User: The target is a fimbrial biogenesis chaperone from Arsenophonus: MINVSQPILYRFSTFLFLTLIMFLPTAKSANHVMLWPMDPVLTAKDNATEFWIENKGSEPTTMQIRVISWQQVDGKDRYSNQQVVVASPPFMRIEPGQKQLIRLIKQAPVPAGKEVAYRLLADEILTAENLALPKFGLNMQMRFSLPLFVYGEGVNYIRNSGNPIQLDQKYLVGS
The starting design is a 65-residue minibinder: SEKELKKLYKKQFKENIKIYKEFMKIFKDAVKKGLLTDEQIEYLEDAGDSMKEDIDIFYENNVKQ

Predicted complex (target, then binder):
Amino acid sequence: MINVSQPILYRFSTFLFLTLIMFLPTAKSANHVMLWPMDPVLTAKDNATEFWIENKGSEPTTMQIRVISWQQVDGKDRYSNQQVVVASPPFMRIEPGQKQLIRLIKQAPVPAGKEVAYRLLADEILTAENLALPKFGLNMQMRFSLPLFVYGEGVNYIRNSGNPIQLDQKYLVGS
Amino acid sequence: SEKELKKLYKKQFKENIKIYKEFMKIFKDAVKKGLLTDEQIEYLEDAGDSMKEDIDIFYENNVKQ
Repeated sequence: MINVSQPILYRFSTFLFLTLIMFLPTAKSANHVMLWPMDPVLTAKDNATEFWIENKGSEPTTMQIRVISWQQVDGKDRYSNQQVVVASPPFMRIEPGQKQLIRLIKQAPVPAGKEVAYRLLADEILTAENLALPKFGLNMQMRFSLPLFVYGEGVNYIRNSGNPIQLDQKYLVGS
Repeated sequence: SEKELKKLYKKQFKENIKIYKEFMKIFKDAVKKGLLTDEQIEYLEDAGDSMKEDIDIFYENNVKQ
């Protein structure tokens, strides 16, 4: 579970919820959200792609969606702010049983022939409902981090599922 | 329709403003009551700054003509 993300500050990992995990109960599945797709992609022809969150729990949840740049330098992941892909809307309240569409909008193309990596972050944020819980920090643990790949012109798209589907420009359907 | 889509964006913008204001109110109250560690305060300050920036970007992209 990657539960740190910032910067920070940073020492994102240091905020390890330390104070909390020492006392947290093991039953942290009270918040149930589903996200899809797990591997969103923006091809060169796409201006946007869809991302969905569904609240499968019994309480409202408020989520913040962010996209950050992801690079690997010297075998280590590096993250930074970026303005190429934005989530719209960037945060929202989702009632039990409801789904929310978030559009991932490409503001600018990436270089031709390139695959550029991002992380799509979905975090639960503080609300009056969260504060009313007996253990205030329980909901700060819900964070999802998904890969998001954006492709420049001329790049064949290959599925992230490990079973590549070879796509070239001849067989791509327009976006 | 495009008219319905713009109406949706304006609604989402207003909801984002409301969520941000509620977050800041709750955060400030939690700080005042001593409910948060310094690390939690720093994290939530960063989250709030991100929300403010994202509202501006959302407005410029979807609501402003």
Where do they meet?

Expert: Two binder helices lie across target strands and loops, including V86 to M92, R103 and I105, and the stretch from I125 into a helix at A128. The structures, and every verdict on whether an edit strengthens, weakens or maintains binding, are computed rather than measured.

User: Each step builds on the running best. What happens with I26L and M51Y?

Expert: The pair is strongly disfavored by the calculation. Binder I26, on helix 1, originally rests against target L126, T127, A128 and L131, while M51, on helix 2, meets target F91 and I125. The variant cannot be placed reliably, and this step cannot separate the edits.

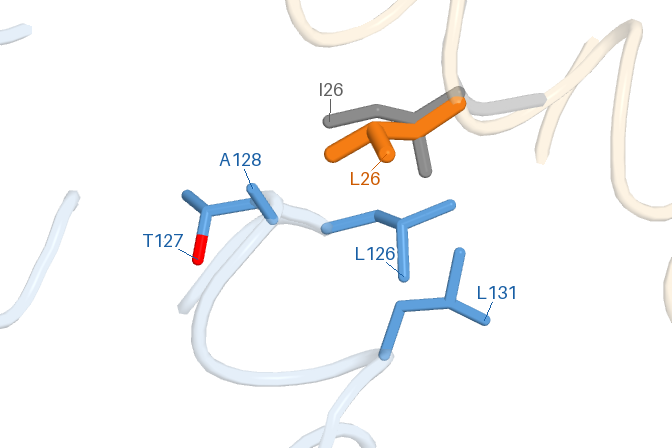
I26L, overlaid on the earlier pose near target L126, T127, A128 and L131, with the old side chain gray, the new orange and target residues blue. Throughout, dashed lines are the polar contacts of just the one model drawn; the description keeps to bonds found in a majority of the models.

User: What about F58V on helix 2?

Expert: It is expected to hurt. The binder's ring spans target S88, P89 and P90, whereas valine meets V86, S88 and I105. The binder shifts, and its N16 loses a hydrogen bond to the backbone of target F91, which may contribute to the cost.

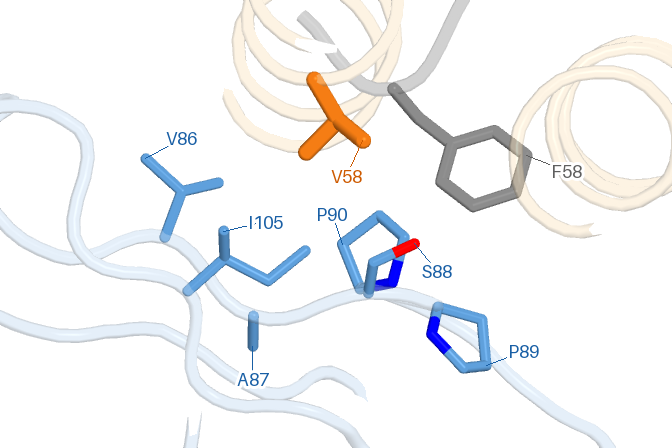
F58V beside target V86, S88, P89, P90 and I105.

User: And A47V with M51F?

Expert: That design is far inferior by the score. Binder A47 only grazes target Q64 beforehand, and no dependable pose emerges afterward. A rigid ring may fit poorly where flexible methionine lies against target F91 and I125, but the valine could also be responsible.

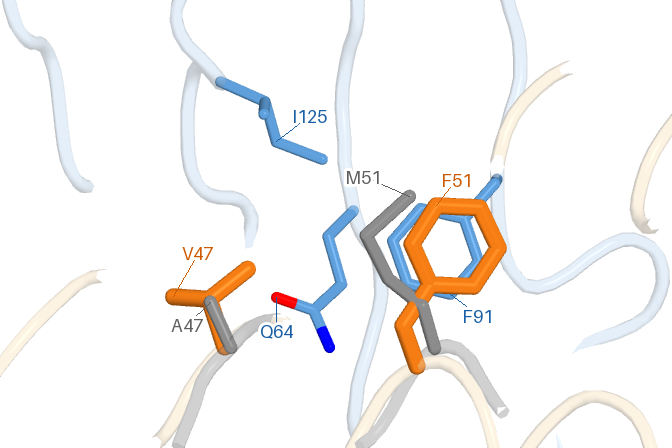
M51F and A47V with target Q64, F91 and I125.

User: What does M51Y do alone?

Expert: It is expected to reduce affinity sharply. Again the binder has no reliable placement, so this edit is damaging even without I26L. The greasy surface of target F91 and I125 probably suits a slender chain better than a broad ring with a polar tip.

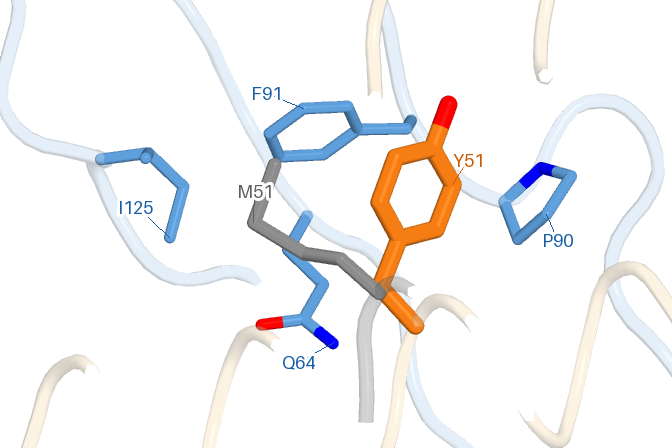
M51Y with target Q64, P90, F91 and I125.

User: How do E42L and M51R fare?

Expert: The calculation heavily disfavors them, so the starting design remains the running best. Binder E42 has no lasting target contact to lose, and the variant's pose is uncertain. Putting a charge against target F91 and I125 is a plausible cause, though arginine is not tested alone.

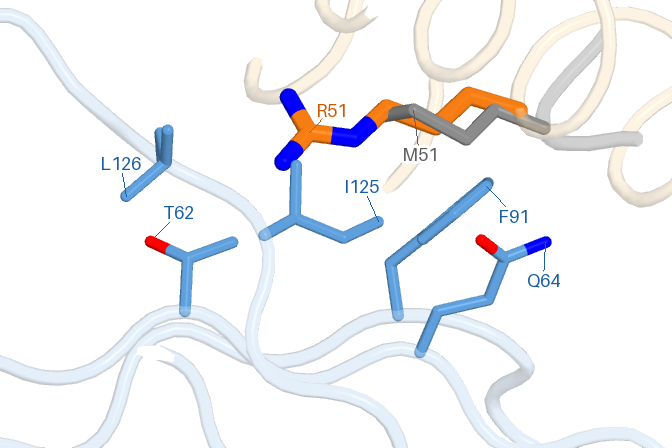
M51R among target T62, Q64, F91, I125 and L126.

User: What about Y9F on helix 1 with L35K in the loop?

Expert: This pair is far superior by the score and becomes the running best. Without its hydroxyl, binder residue 9 trades a hydrogen bond to target R103 for nonpolar contact with I105. Binder L35 only brushes target L131, and K35 makes no steady contact. The pose also moves: binder Q12 gains a hydrogen bond to target S88, while F23 and I26 leave target L126 and meet T127 and E129, respectively. The new seating may explain the gain, but neither edit can take sole credit.

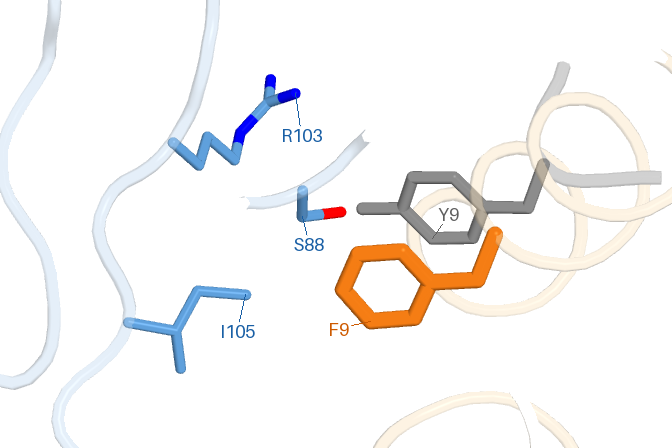
Y9F near target S88, R103 and I105.

User: With those carried forward, what does L5P do?

Expert: Predicted binding is essentially unchanged, and the edit is not kept. Neither side chain holds a steady contact from this spot early in helix 1, although binder Q40 and Y43 gain contacts with target L131. Proline usually disrupts helices, but may be tolerated this near the terminus.

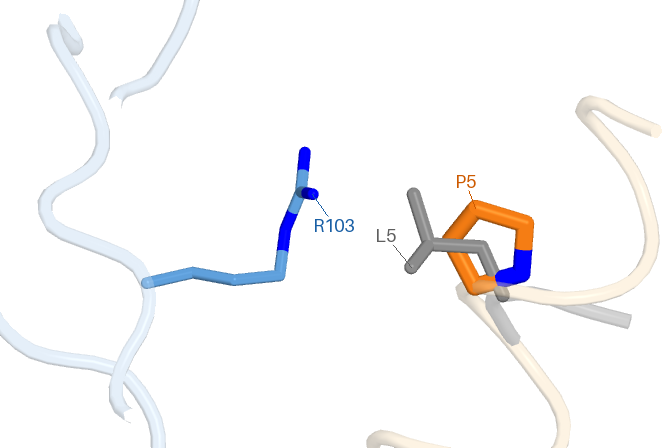
L5P with target R103.

User: And Y43E on helix 2?

Expert: It is expected to hurt badly. In the running best, binder Y43 lies against target L126 and L138 and forms hydrogen bonds with Q141 and the L126 backbone. Glutamate gives all that up and merely skims target L131. A shorter, charged side chain seems ill suited to these leucines.

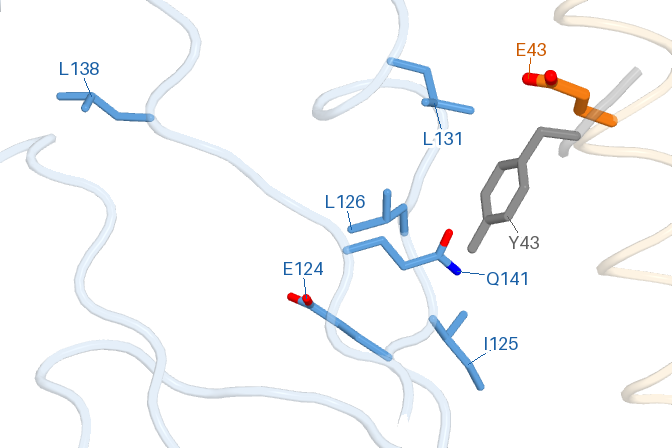
Y43E with target L126, L131, L138 and Q141.

User: What about Y43W with N61D?

Expert: They are strongly disfavored by the calculation. Tryptophan still touches target L126, but loses L138 and tyrosine's hydrogen bonds. Binder residue 61 only skirts target V86 and Q107 in either form. This suggests that an aromatic ring alone is insufficient at 43, although the new charge at 61 may also matter.

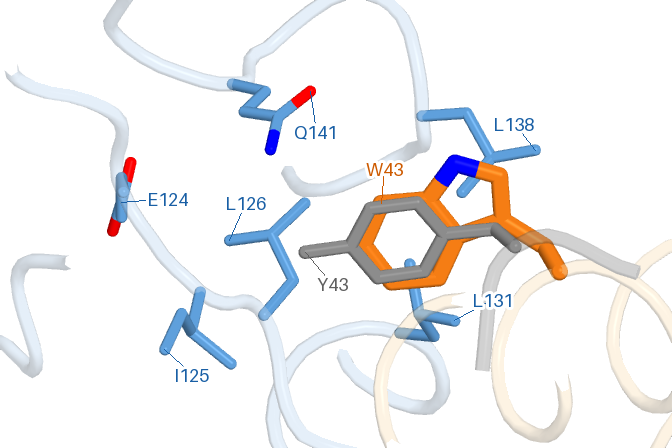
Y43W with target L126, L131, L138 and Q141.

User: How does M51Y behave in the current running best?

Expert: It is again far inferior by the score. This time tyrosine is seated against target F91 and I125, like methionine, but binder F23 loses target I125 and binder D54 loses target P90. The ring may be accommodated only at its neighbors' expense.

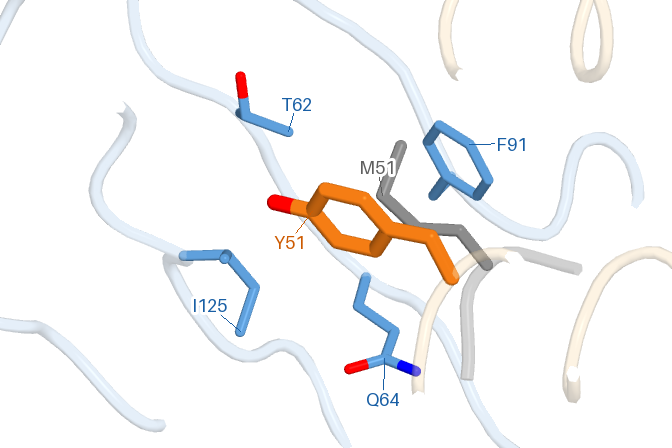
M51Y among target T62, Q64, F91 and I125.

User: What happens with N62V, near the end of helix 2?

Expert: It is expected to enhance affinity and joins the running best. Asparagine hardly reaches target V86, I105 and Q107, whereas valine settles against V86 and I105, plausibly because it matches their nonpolar character. Nearby, binder I57 gains contact with target Q83 and V86, and binder N61 forms a hydrogen bond to Q83.

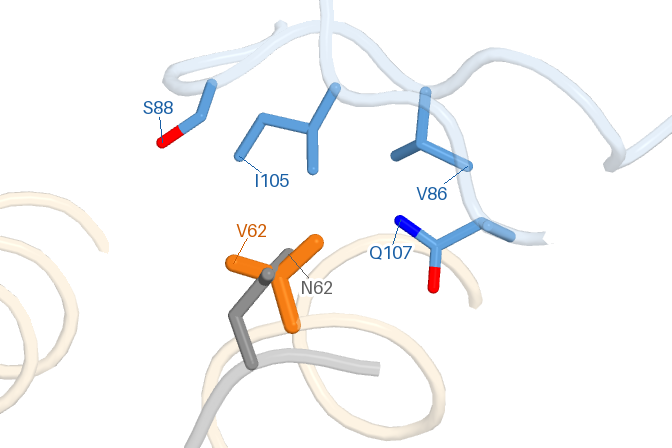
N62V beside target V86, S88, I105 and Q107.

User: With V62 in place, what about F58T?

Expert: The score is about level, so F58 stays. Threonine keeps target P90 but gives up S88. Binder V62 moves from target V86 to S88, F9 gains target R103, and Q12 loses its hydrogen bond. These exchanges may offset one another. The earlier F58V has a different background, so the two are not directly comparable.

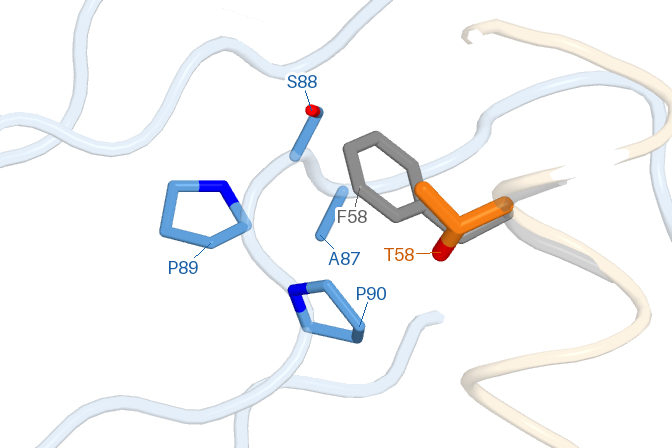
F58T with target A87, S88, P89 and P90.

User: And Q40N on helix 2?

Expert: The calculation is indifferent, and Q40 is retained. Both amides lean on target L131, so this contact apparently tolerates a side chain one carbon shorter.

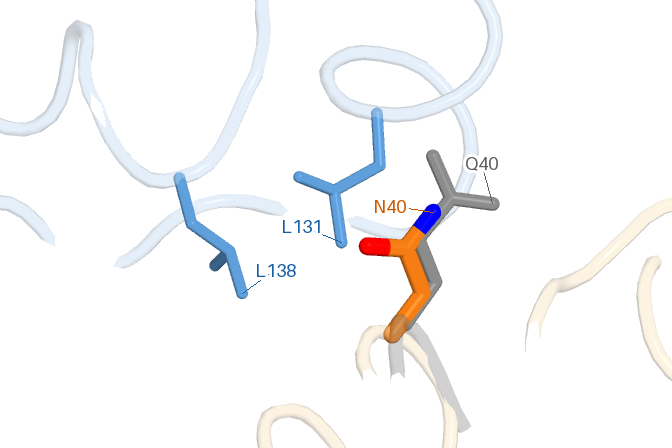
Q40N near target L131 and L138.

User: What do N16V and S50L do together?

Expert: They are expected neither to help nor to hurt, and are not adopted. On helix 1, valine preserves contact with target P90 and F91 but cannot make asparagine's hydrogen bond to the F91 backbone. On helix 2, leucine replaces serine's hydrogen bond to target Q64 with glancing contact at Q64 and R66. Those bonds appear dispensable, at least in this combination.

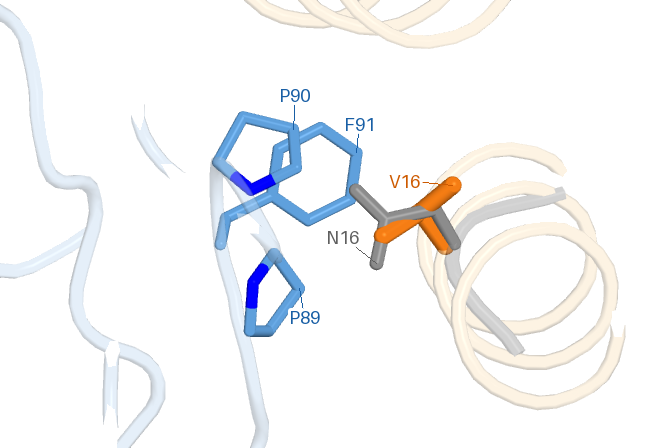
N16V beside target P89, P90 and F91.

User: How about F58Y?

Expert: It comes out roughly even, leaving the running best as it is. Tyrosine keeps target S88 and P90, adds P89 and forms a hydrogen bond with S88. The contacts do not explain why these additions bring no predicted gain.

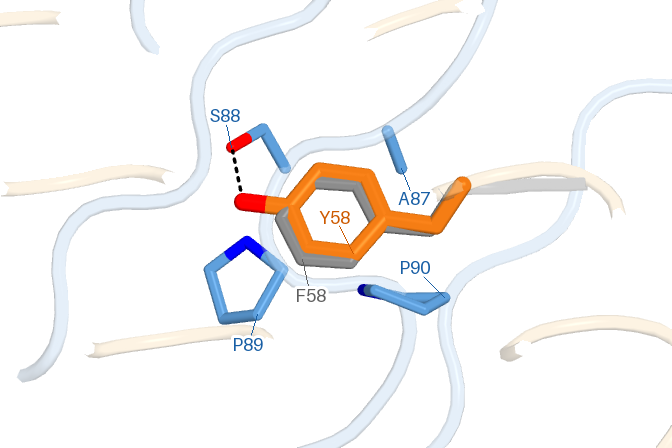
F58Y with target A87, S88, P89 and P90.

User: What about Q12Y with E39W?

Expert: Expected affinity is about the same, and neither is kept. On helix 1, tyrosine lies over target S88 and P89, exchanging glutamine's hydrogen bond to S88 for one to target Q100. On helix 2, binder E39 touches target L138, while tryptophan finds no stable partner. The edits could each be neutral or could cancel.

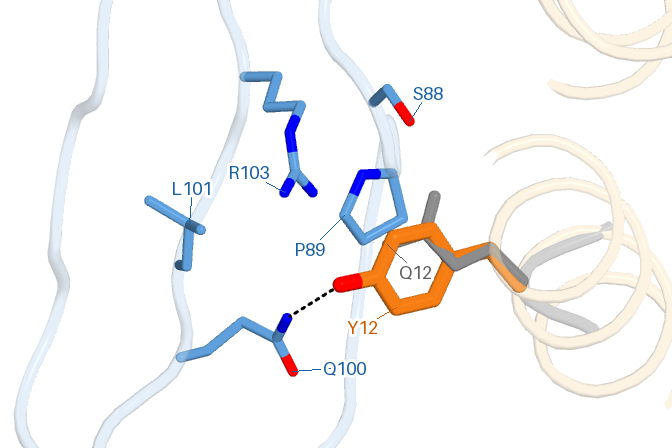
Q12Y near target S88, P89 and Q100.

User: And Q12W alone?

Expert: It is neither favored nor disfavored, so Q12 remains. The large ring covers target S88, P89 and L101, but the hydrogen bond to S88 goes, as does binder V62's contact with target V86. Added nonpolar contact may simply balance those losses.

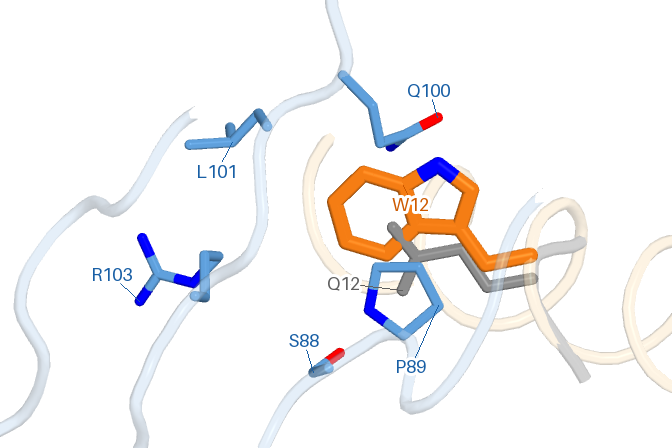
Q12W near target S88, P89 and L101.

User: What happens with Q12N and N16W?

Expert: They are expected to reduce affinity greatly. The shorter binder N12 loses hold of target S88 and P89, while W16 spreads over P89, P90 and F91 without the backbone hydrogen bond. The binder shifts, and its F9 leaves target I105. Since other variants lose these hydrogen bonds harmlessly, tryptophan's bulk or the missing contact at 12 seems a likelier cause.

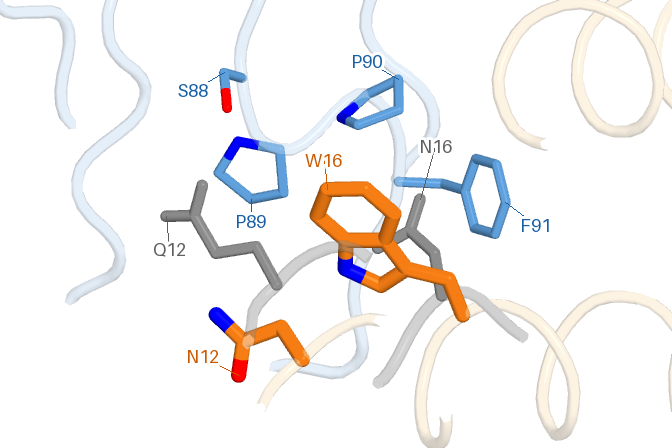
N16W and Q12N with target S88, P89, P90 and F91.

User: How do F9L and I26V fare?

Expert: The pair is inferior by the score. Binder L9 loses the ring's contact with target I105 and only brushes S88. Binder I26 meets target A128 and E129, whereas V26 meets L126, T127, A128 and L131. Several contacts revert to the starting pattern, including binder F23 on target L126, so the edits may partly undo the favored seating. Their separate effects are unknown.

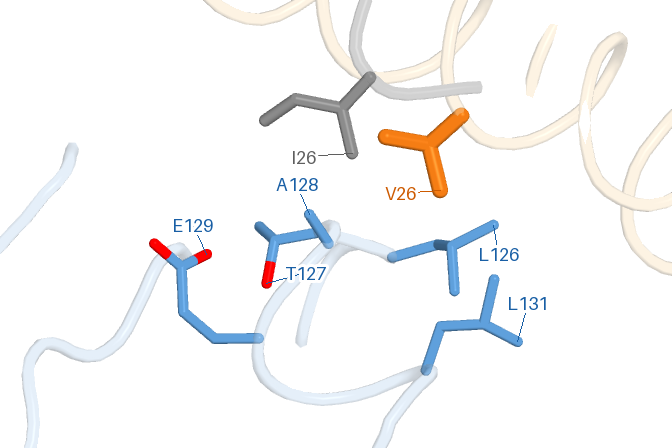
I26V with target L126, T127, A128, E129 and L131.

User: Which design is best overall?

Expert: The one carrying Y9F, L35K and N62V, which has a confidently predicted interface and is far superior to the start by the score: SEKELKKLFKKQFKENIKIYKEFMKIFKDAVKKGKLTDEQIEYLEDAGDSMKEDIDIFYENVVKQ

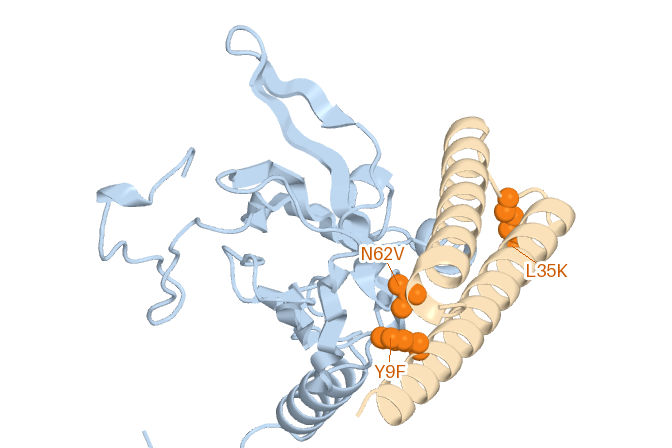
The whole final complex, with the target pale blue, the binder pale orange and the side chains changed by Y9F, L35K and N62V as orange spheres.

User: What does this target want from a binder?

Expert: The predictions favor two anchors on helix 2: flexible, nonpolar M51 against target F91 and I125, and Y43, which combines contact with target L126 and L138 with hydrogen bonds to Q141 and the L126 backbone. They also favor nonpolar cover for target V86 and I105, from a compact valine at binder 62 and probably phenylalanine at 9, whose gain is seen only alongside L35K.

Binder 12 and 58, facing target S88 to P90, are more permissive. Position 12 accepts glutamine, tyrosine or tryptophan, and 58 accepts phenylalanine, tyrosine or threonine, though valine there is disfavored in the starting design. Extra contacts at these positions bring no predicted benefit.

The predictions argue against tyrosine at binder 51 and glutamate at 43. On the weaker evidence of paired edits, they also discourage phenylalanine or arginine at 51, tryptophan at 43 or 16, and shrinking 9 and 26 together.